# Fitting a minibinder to an NTF2-family pocket

The target, a nuclear transport factor 2 family protein from Pseudomonadota, poses a problem of mixed chemistry. Its pocket sets aromatic and aliphatic side chains beside charged ones, so a binder must cover greasy surface while compensating polar groups for the water they lose.

Target sequence: MNVQDHTAIAELAQTYFDALYEGDAAKFEAIFHADGYLHSNGGNAYAHMDVPTYLNVVRNREAPAARGEARADEVLGISFLSPTLAILTTREVFLPKLFTDVLVVVKFGDDWKIVSKAWDFTMIDQK

The first template, a helical minibinder of 76 residues: SSFFTDPELAELYRKIEDIVDEYMYGEIESLEEAAEYARELVENLDDPEAAERFEEALRENGLPDVDQLVAALLYN

The two are predicted to dock like this:
């Protein structure tokens, strides 16, 4: 395991959490590969979208920061599968949900980018 | 920036968000029922051109229909 790569993915995770909280599509655009894809059956509703579509959804929704919501973000793990392929697992509050995300990250040159996001969630007992 | 510059369409989007919340909190029993309520809101706009504009704005932003908007609103 390369310490610089672990640090880079940890910093990417922090950017990811900040982008979620702030509703900052530019931060997402910086860390997602443009050809990346999001898909999941969380909530028993299969959803799939490319990154440009996801960025548009983010731009149109009200951010947790605008509502003054509390944050609770956690990196559950970083698993390196090869020098250029890793799995980043996260847990974050996005009210009324507690999300668990699986992020596939791939190294392009010196930069790690998210190429795939899947998630599931549970409901938090408050709005 | 929003999908919508028209305040009426932005309000419709917010109403659909509320329907998804009702599903998540068990006030609506199924996702299919939530999707049906969302489709009905769009279909029952007084101005049928507004309904067409809403659906076109979804497509221009990568969401093929109201059902996919409902699913996307479960995302983070």
């Amino acid at each position: 395991m390369n310490v610089q790569d672990h640090t880079a993915i940890a910093e990417l995770a922090q950017t990811y959490f900040d982008a979620l909280y702030e509703g900052d599509a530019a931060k997402f655009e910086a860390i997602f590969h443009a050809d990346g894809y999001l898909h999941s059956n969380g909530g028993n509703a299969y959803a799939h979208m490319d990154v440009p579509t996801y960025l548009n959804v983010v731009r149109n929704r009200e951010a947790p920061a605008a509502r003054g919501e509390a944050r609770a973000d956690e990196v559950l793990g970083i698993s390196f599968l090869s020098p250029t392929l890793a799995i980043l697992t996260t847990r974050e509050v996005f009210l009324p949900k507690l999300f668990t995300d699986v992020l596939v990250v791939v190294k392009f040159g010196d930069d790690w980018k998210i190429v795939s996001k899947a998630w599931d969630f549970t409901m938090i007992d408050q709005k | 920036s929003s999908f919508f510059t028209d305040p009426e369409l932005a309000e419709l989007y917010r109403k659909i968000e509320d329907i998804v919340d009702e599903y998540m909190y068990g006030e609506i029993e199924s996702l299919e029922e939530a999707a049906e309520y969302a489709r009905e809101l769009v279909e029952n706009l007084d101005d049928p051109e507004a309904a067409e504009r809403f659906e076109e704005a979804l497509r221009e932003n990568g969401l093929p229909d109201v059902d996919q908007l409902v699913a996307a609103l479960l995302y983070n």

All structures and binding effects described here come from computational prediction, and none has been measured at the bench.

## Trial 1: L31D and N76W

Together, L31D and N76W are predicted to diminish binding sharply. In the template, L31 rests on target A45, while the terminal N76 sits among target L20, F94 and F99 and hydrogen-bonds to Y54, E92, D101 and K117. The mutant cannot be placed reliably. Tryptophan may overfill that polar niche, or aspartate may bury a charge.

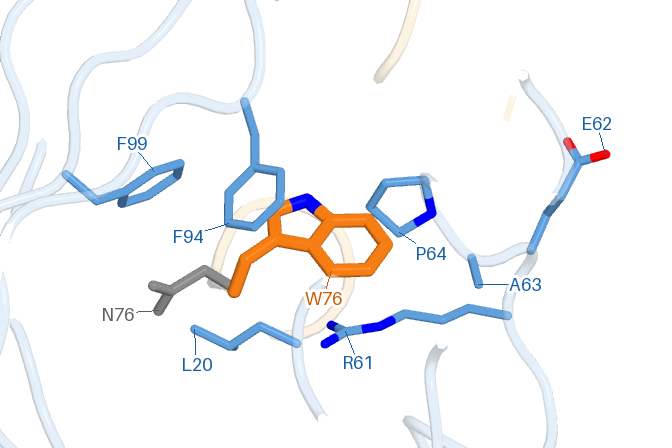
Binder N76W, old side chain gray and new orange, with target residues in blue, including L20, F94 and F99. Dashes in these pictures mark polar contacts in a single prediction; the text counts only contacts that most of the models share.

## Trial 2: S2F

With S2F, predicted binding is improved. Serine offers a hydrogen bond to target N60; phenylalanine makes one through its backbone and also lies against target N56, R59 and N60. Covering these side chains apparently outweighs losses elsewhere, including the bond from binder Y13 to target N60. S2F enters the template.

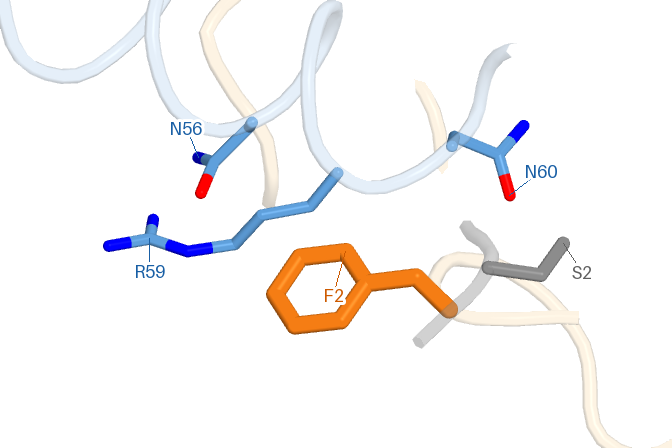
Binder S2F beside target N56, R59 and N60.

## Trial 3: F3L and E27H

Pairing F3L with E27H brings a large predicted loss, and neither is kept. Binder F3 lies against target N56 and N60, whereas binder E27 has no stable partner on the target. With no trustworthy pose for the mutant, I cannot separate the loss of the ring from the loss of the charge.

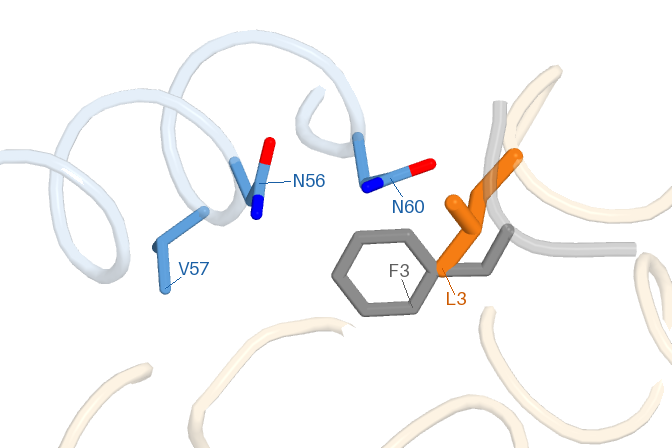
Binder F3L with target N56, V57 and N60.

## Trial 4: M24N

The modelled interface deteriorates with M24N. Methionine, in the binder's first helix, lies across target P96, K97 and M123. Asparagine still reaches P96 and M123 and hydrogen-bonds to K97, but that bond seems a poor trade for a flexible nonpolar chain along the lysine. The template keeps methionine.

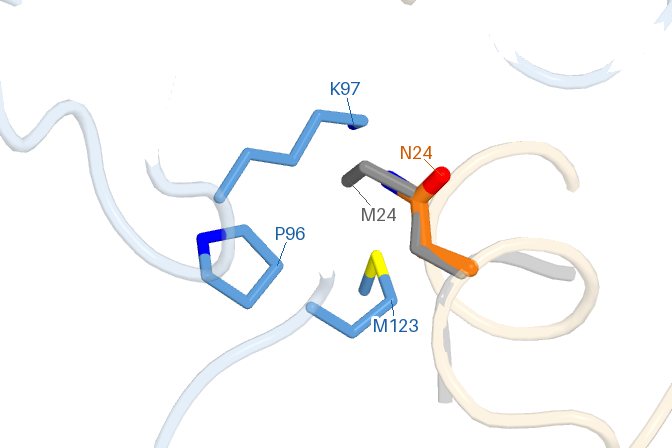
Binder M24N against target P96, K97 and M123.

## Trial 5: Y13H and L63V

Predicted binding is greatly reduced by Y13H with L63V, so the template stands. Binder Y13 meets target N60, and binder L63, in a loop, covers T53 and V57 on the same target helix. Both replacements are shorter and might loosen the hold on that helix, though the mutant's placement is too uncertain to show it.

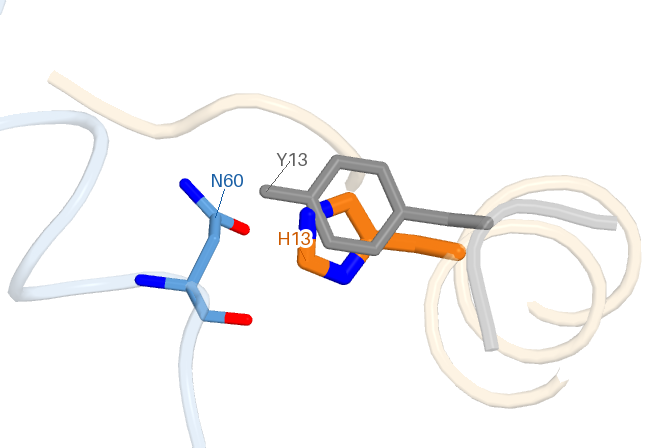
Binder Y13H near target N60.

## Trial 6: F2E and L63I

F2E plus L63I gives a large predicted loss and is discarded. Where binder F2 covers target N56, R59 and N60, glutamate only grazes N60. Isoleucine likewise keeps little of leucine's contact with target T53 and V57, perhaps because it branches closer to the backbone. Either change could be responsible.

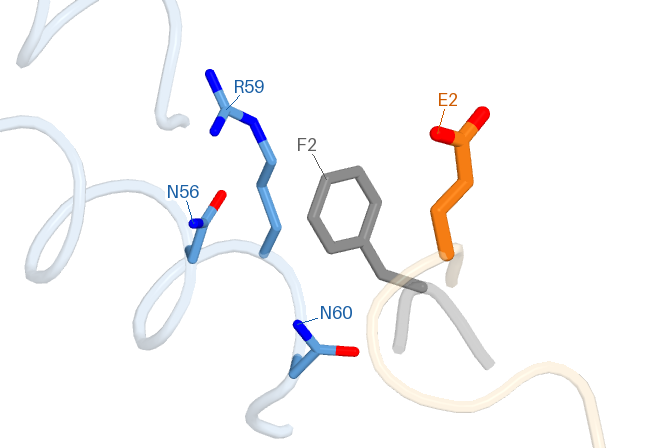
Binder F2E alongside target N56, R59 and N60.

## Trial 7: L63Y and N76Y

The modelled interface deteriorates severely with L63Y and N76Y, and both are dropped. No dependable pose emerges. Tyrosine may be too bulky for leucine's place on target T53 and V57, or unable to reproduce the compact asparagine's bonds to target E92 and K117.

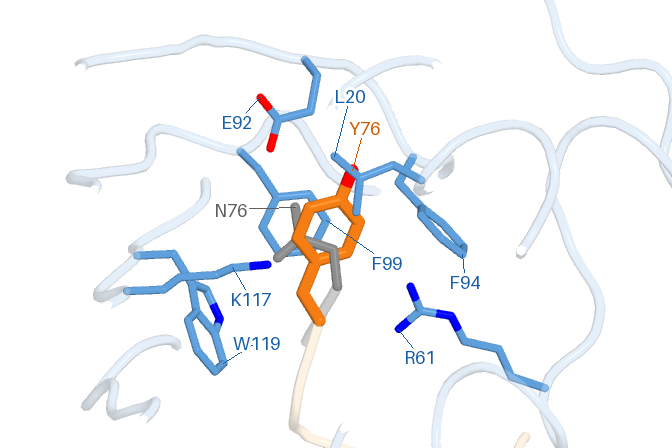
Binder N76Y among target residues including L20, E92, F94, F99 and K117.

## Trial 8: Y25R and L74F

Combining Y25R and L74F is predicted to diminish binding greatly. Binder Y25 lies on target P96 and Q126, while arginine finds no lasting contact. In the fourth helix, binder F74 keeps the backbone bond to target K97 and adds packing against K97 and F121. Losing the tyrosine is a plausible cause, but the phenylalanine could also strain the fit. Neither is retained.

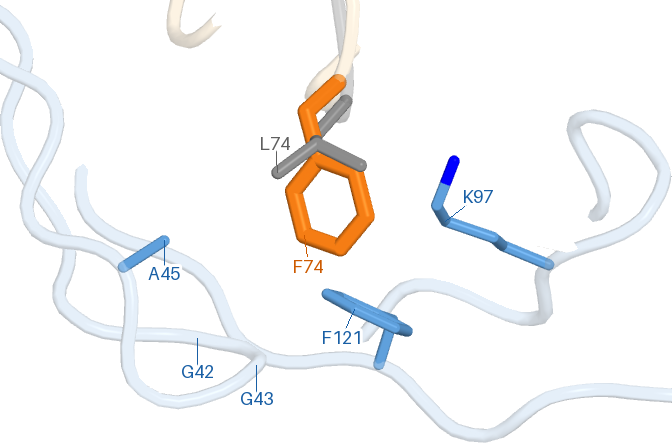
Binder L74F with target K97, F121 and nearby loop residues.

## Trial 9: F2S and F3I

F2S with F3I produces a large predicted loss, leaving the template as it is. Both rings that cover target N56 and N60 are gone, and the binder has no convincing placement. Since this is simply the starting design plus F3I, isoleucine appears poorly tolerated here, at least beside serine.

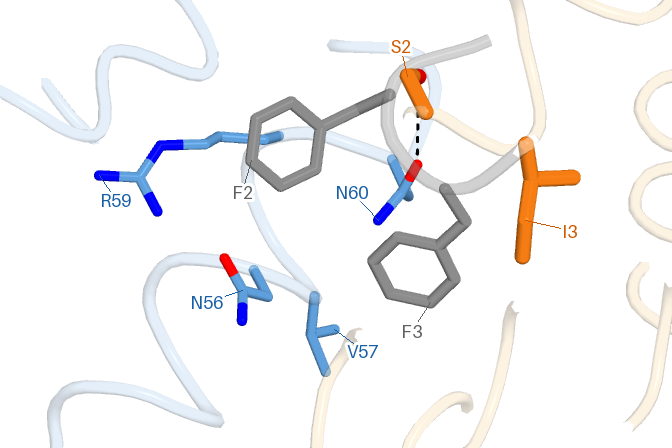
Binder F2S and F3I opposite target N56, V57, R59 and N60.

## Trial 10: F2W and E17D

Predicted binding falls steeply with F2W and E17D, and the pair is set aside. Tryptophan only brushes target N60, so the larger ring does not reproduce phenylalanine's coverage. In the first helix, aspartate loses glutamate's marginal reach to target N60 and R61. The backbone bond from binder F3 to target N60 also disappears.

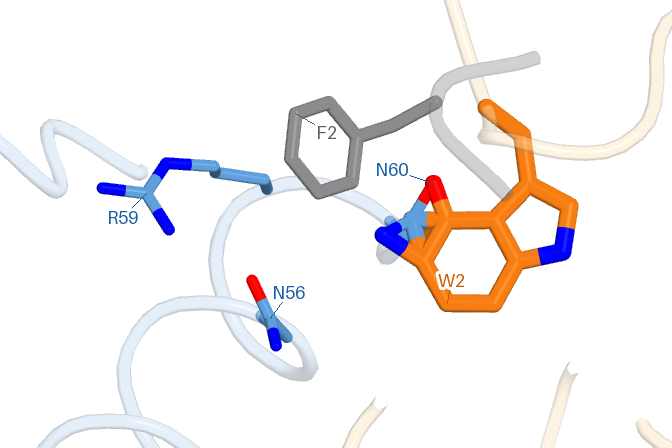
Binder F2W beside target N56, R59 and N60.

## Trial 11: Y13S and Y25Q

Y13S and Y25Q together cause a large predicted loss and are not adopted. These first-helix tyrosines touch separate patches, Y13 at target N60 and Y25 at target P96 and Q126. Removing both rings may take away two supports at once, but there is no reliable pose to inspect.

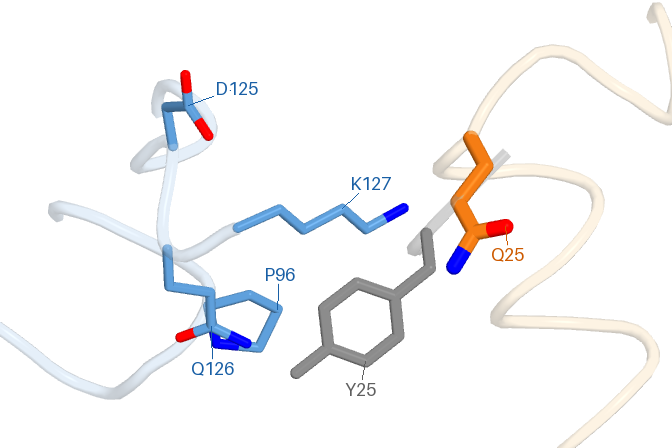
Binder Y25Q with target P96, D125, Q126 and K127.

## Trial 12: L31F and Y75I

L31F with Y75I is predicted to boost binding strongly. Binder F31, in the second helix, stays on target A45. Whereas the template's Y75 packs only against target W119, isoleucine meets M49, Y54 and W119, and its backbone bonds to target R61. Binder Y23 and Q68 also gain bonds to the target backbone at G43 and Y46, although binder F2 leaves target N56 and R59.

A compact aliphatic group may suit this hydrophobic wall better than a phenol, but neither mutation is tested alone. Both join the template.

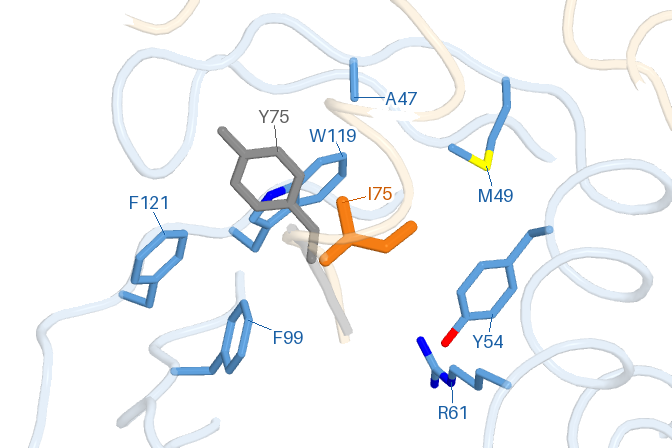
Binder Y75I among target residues including M49, Y54, R61 and W119.

## Trial 13: F4K

Predicted binding is essentially unchanged by F4K. Phenylalanine, in the binder's N-terminal loop, has no persistent target contact; lysine hydrogen-bonds to the backbone of target R59. Such a bond may earn little in competition with water. The template is not updated.

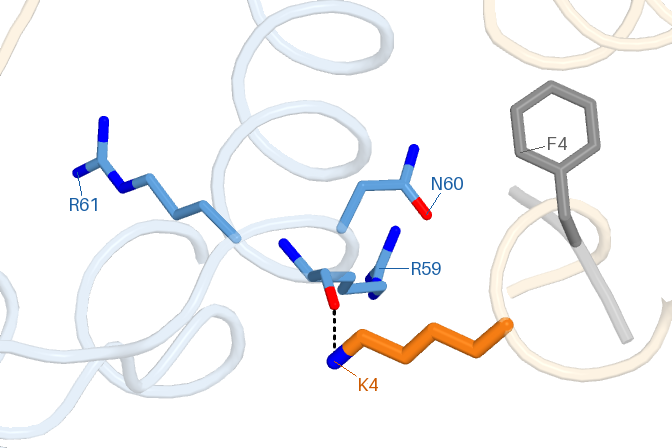
Binder F4K near target R59, N60 and R61, with the old binder superimposed on the new pose.

## Trial 14: F3L

F3L alone leaves predicted binding about level and is not carried forward. Both side chains merely skim target N60. This casts suspicion on E27H in trial 3, although F3 is more engaged in that earlier template and may matter more there.

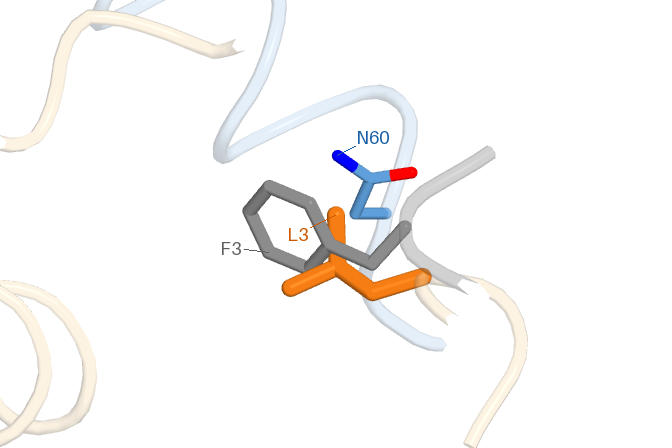
Binder F3L next to target N60.

## Trial 15: F4K and L73M

F4K with L73M yields a predicted gain, and both enter the template. This time binder K4 has no steady target contact, and methionine in the fourth helix, like leucine before it, scarcely reaches target K97. Because F4K alone is neutral, L73M seems to contribute, by itself or with the lysine. The contacts do not explain how.

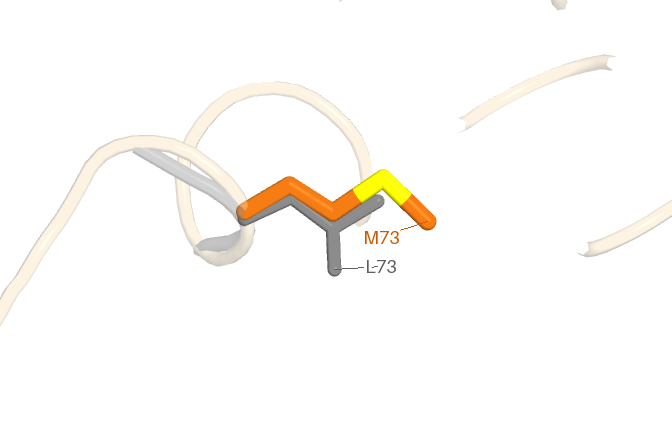
Binder L73M, with no target residue close enough to draw.

## Trial 16: D21N and A71Q

With D21N and A71Q, the modelled interface deteriorates sharply, and neither is kept. Binder position 21 holds no target contact in either form. Glutamine retains alanine's contact with target A47 and adds packing and a hydrogen bond at target Y46, but binder Q68 loses its bonds to the target backbone at Y46 and H48. The glutamines may compete, though removing the charge at position 21 could also matter.

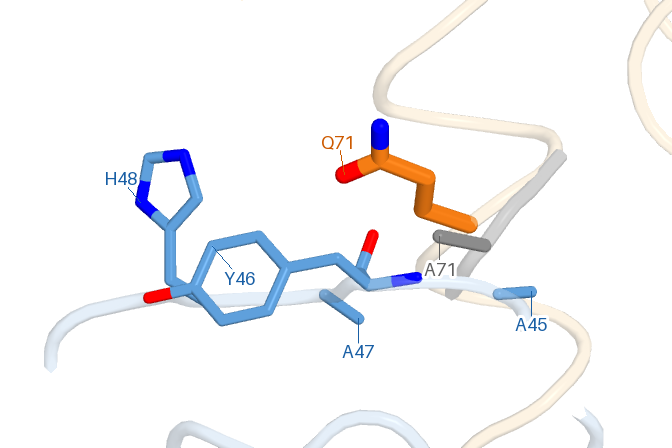
Binder A71Q along target A45, Y46, A47 and H48.

## What the target asks of a binder

The best design comes from trial 15 and carries S2F, F4K, L31F, L73M and Y75I. Its interface is confidently modelled, and its predicted binding is far better than at the start.

Final sequence: SFFKTDPELAELYRKIEDIVDEYMYGEIESFEEAAEYARELVENLDDPEAAERFEEALRENGLPDVDQLVAAMLIN

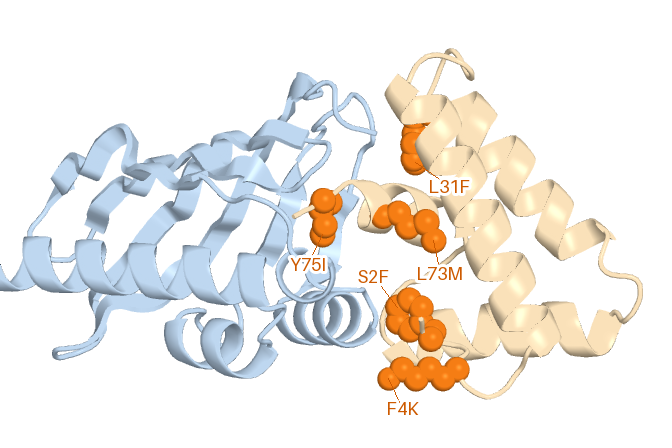
The final complex, with the target pale blue, the binder pale orange and side chains that differ from the start as orange spheres.

The predictions favor a C-terminus that matches the pocket's mixed chemistry. A compact hydrophobe at binder position 75 meets target M49, Y54 and W119, while a small polar residue, N76, fits among target L20, F94 and F99 and bonds to E92, D101 and K117.

Around this anchor, they favor nonpolar coverage: binder M24 and Y25 over target P96 and M123, phenylalanine at position 2 by target N60, and leucine at 63 on target T53. The best model also sets binder F31 on target A45 and keeps position 71 small, with binder Y23 and Q68 bonding to the target backbone.

The clearest thing to avoid is asparagine in place of binder M24. Large aromatics at 76, glutamine at 71, isoleucine at 3, and replacements for F2, Y13, Y25 or L63 also accompany predicted losses, although those warnings come from paired mutations.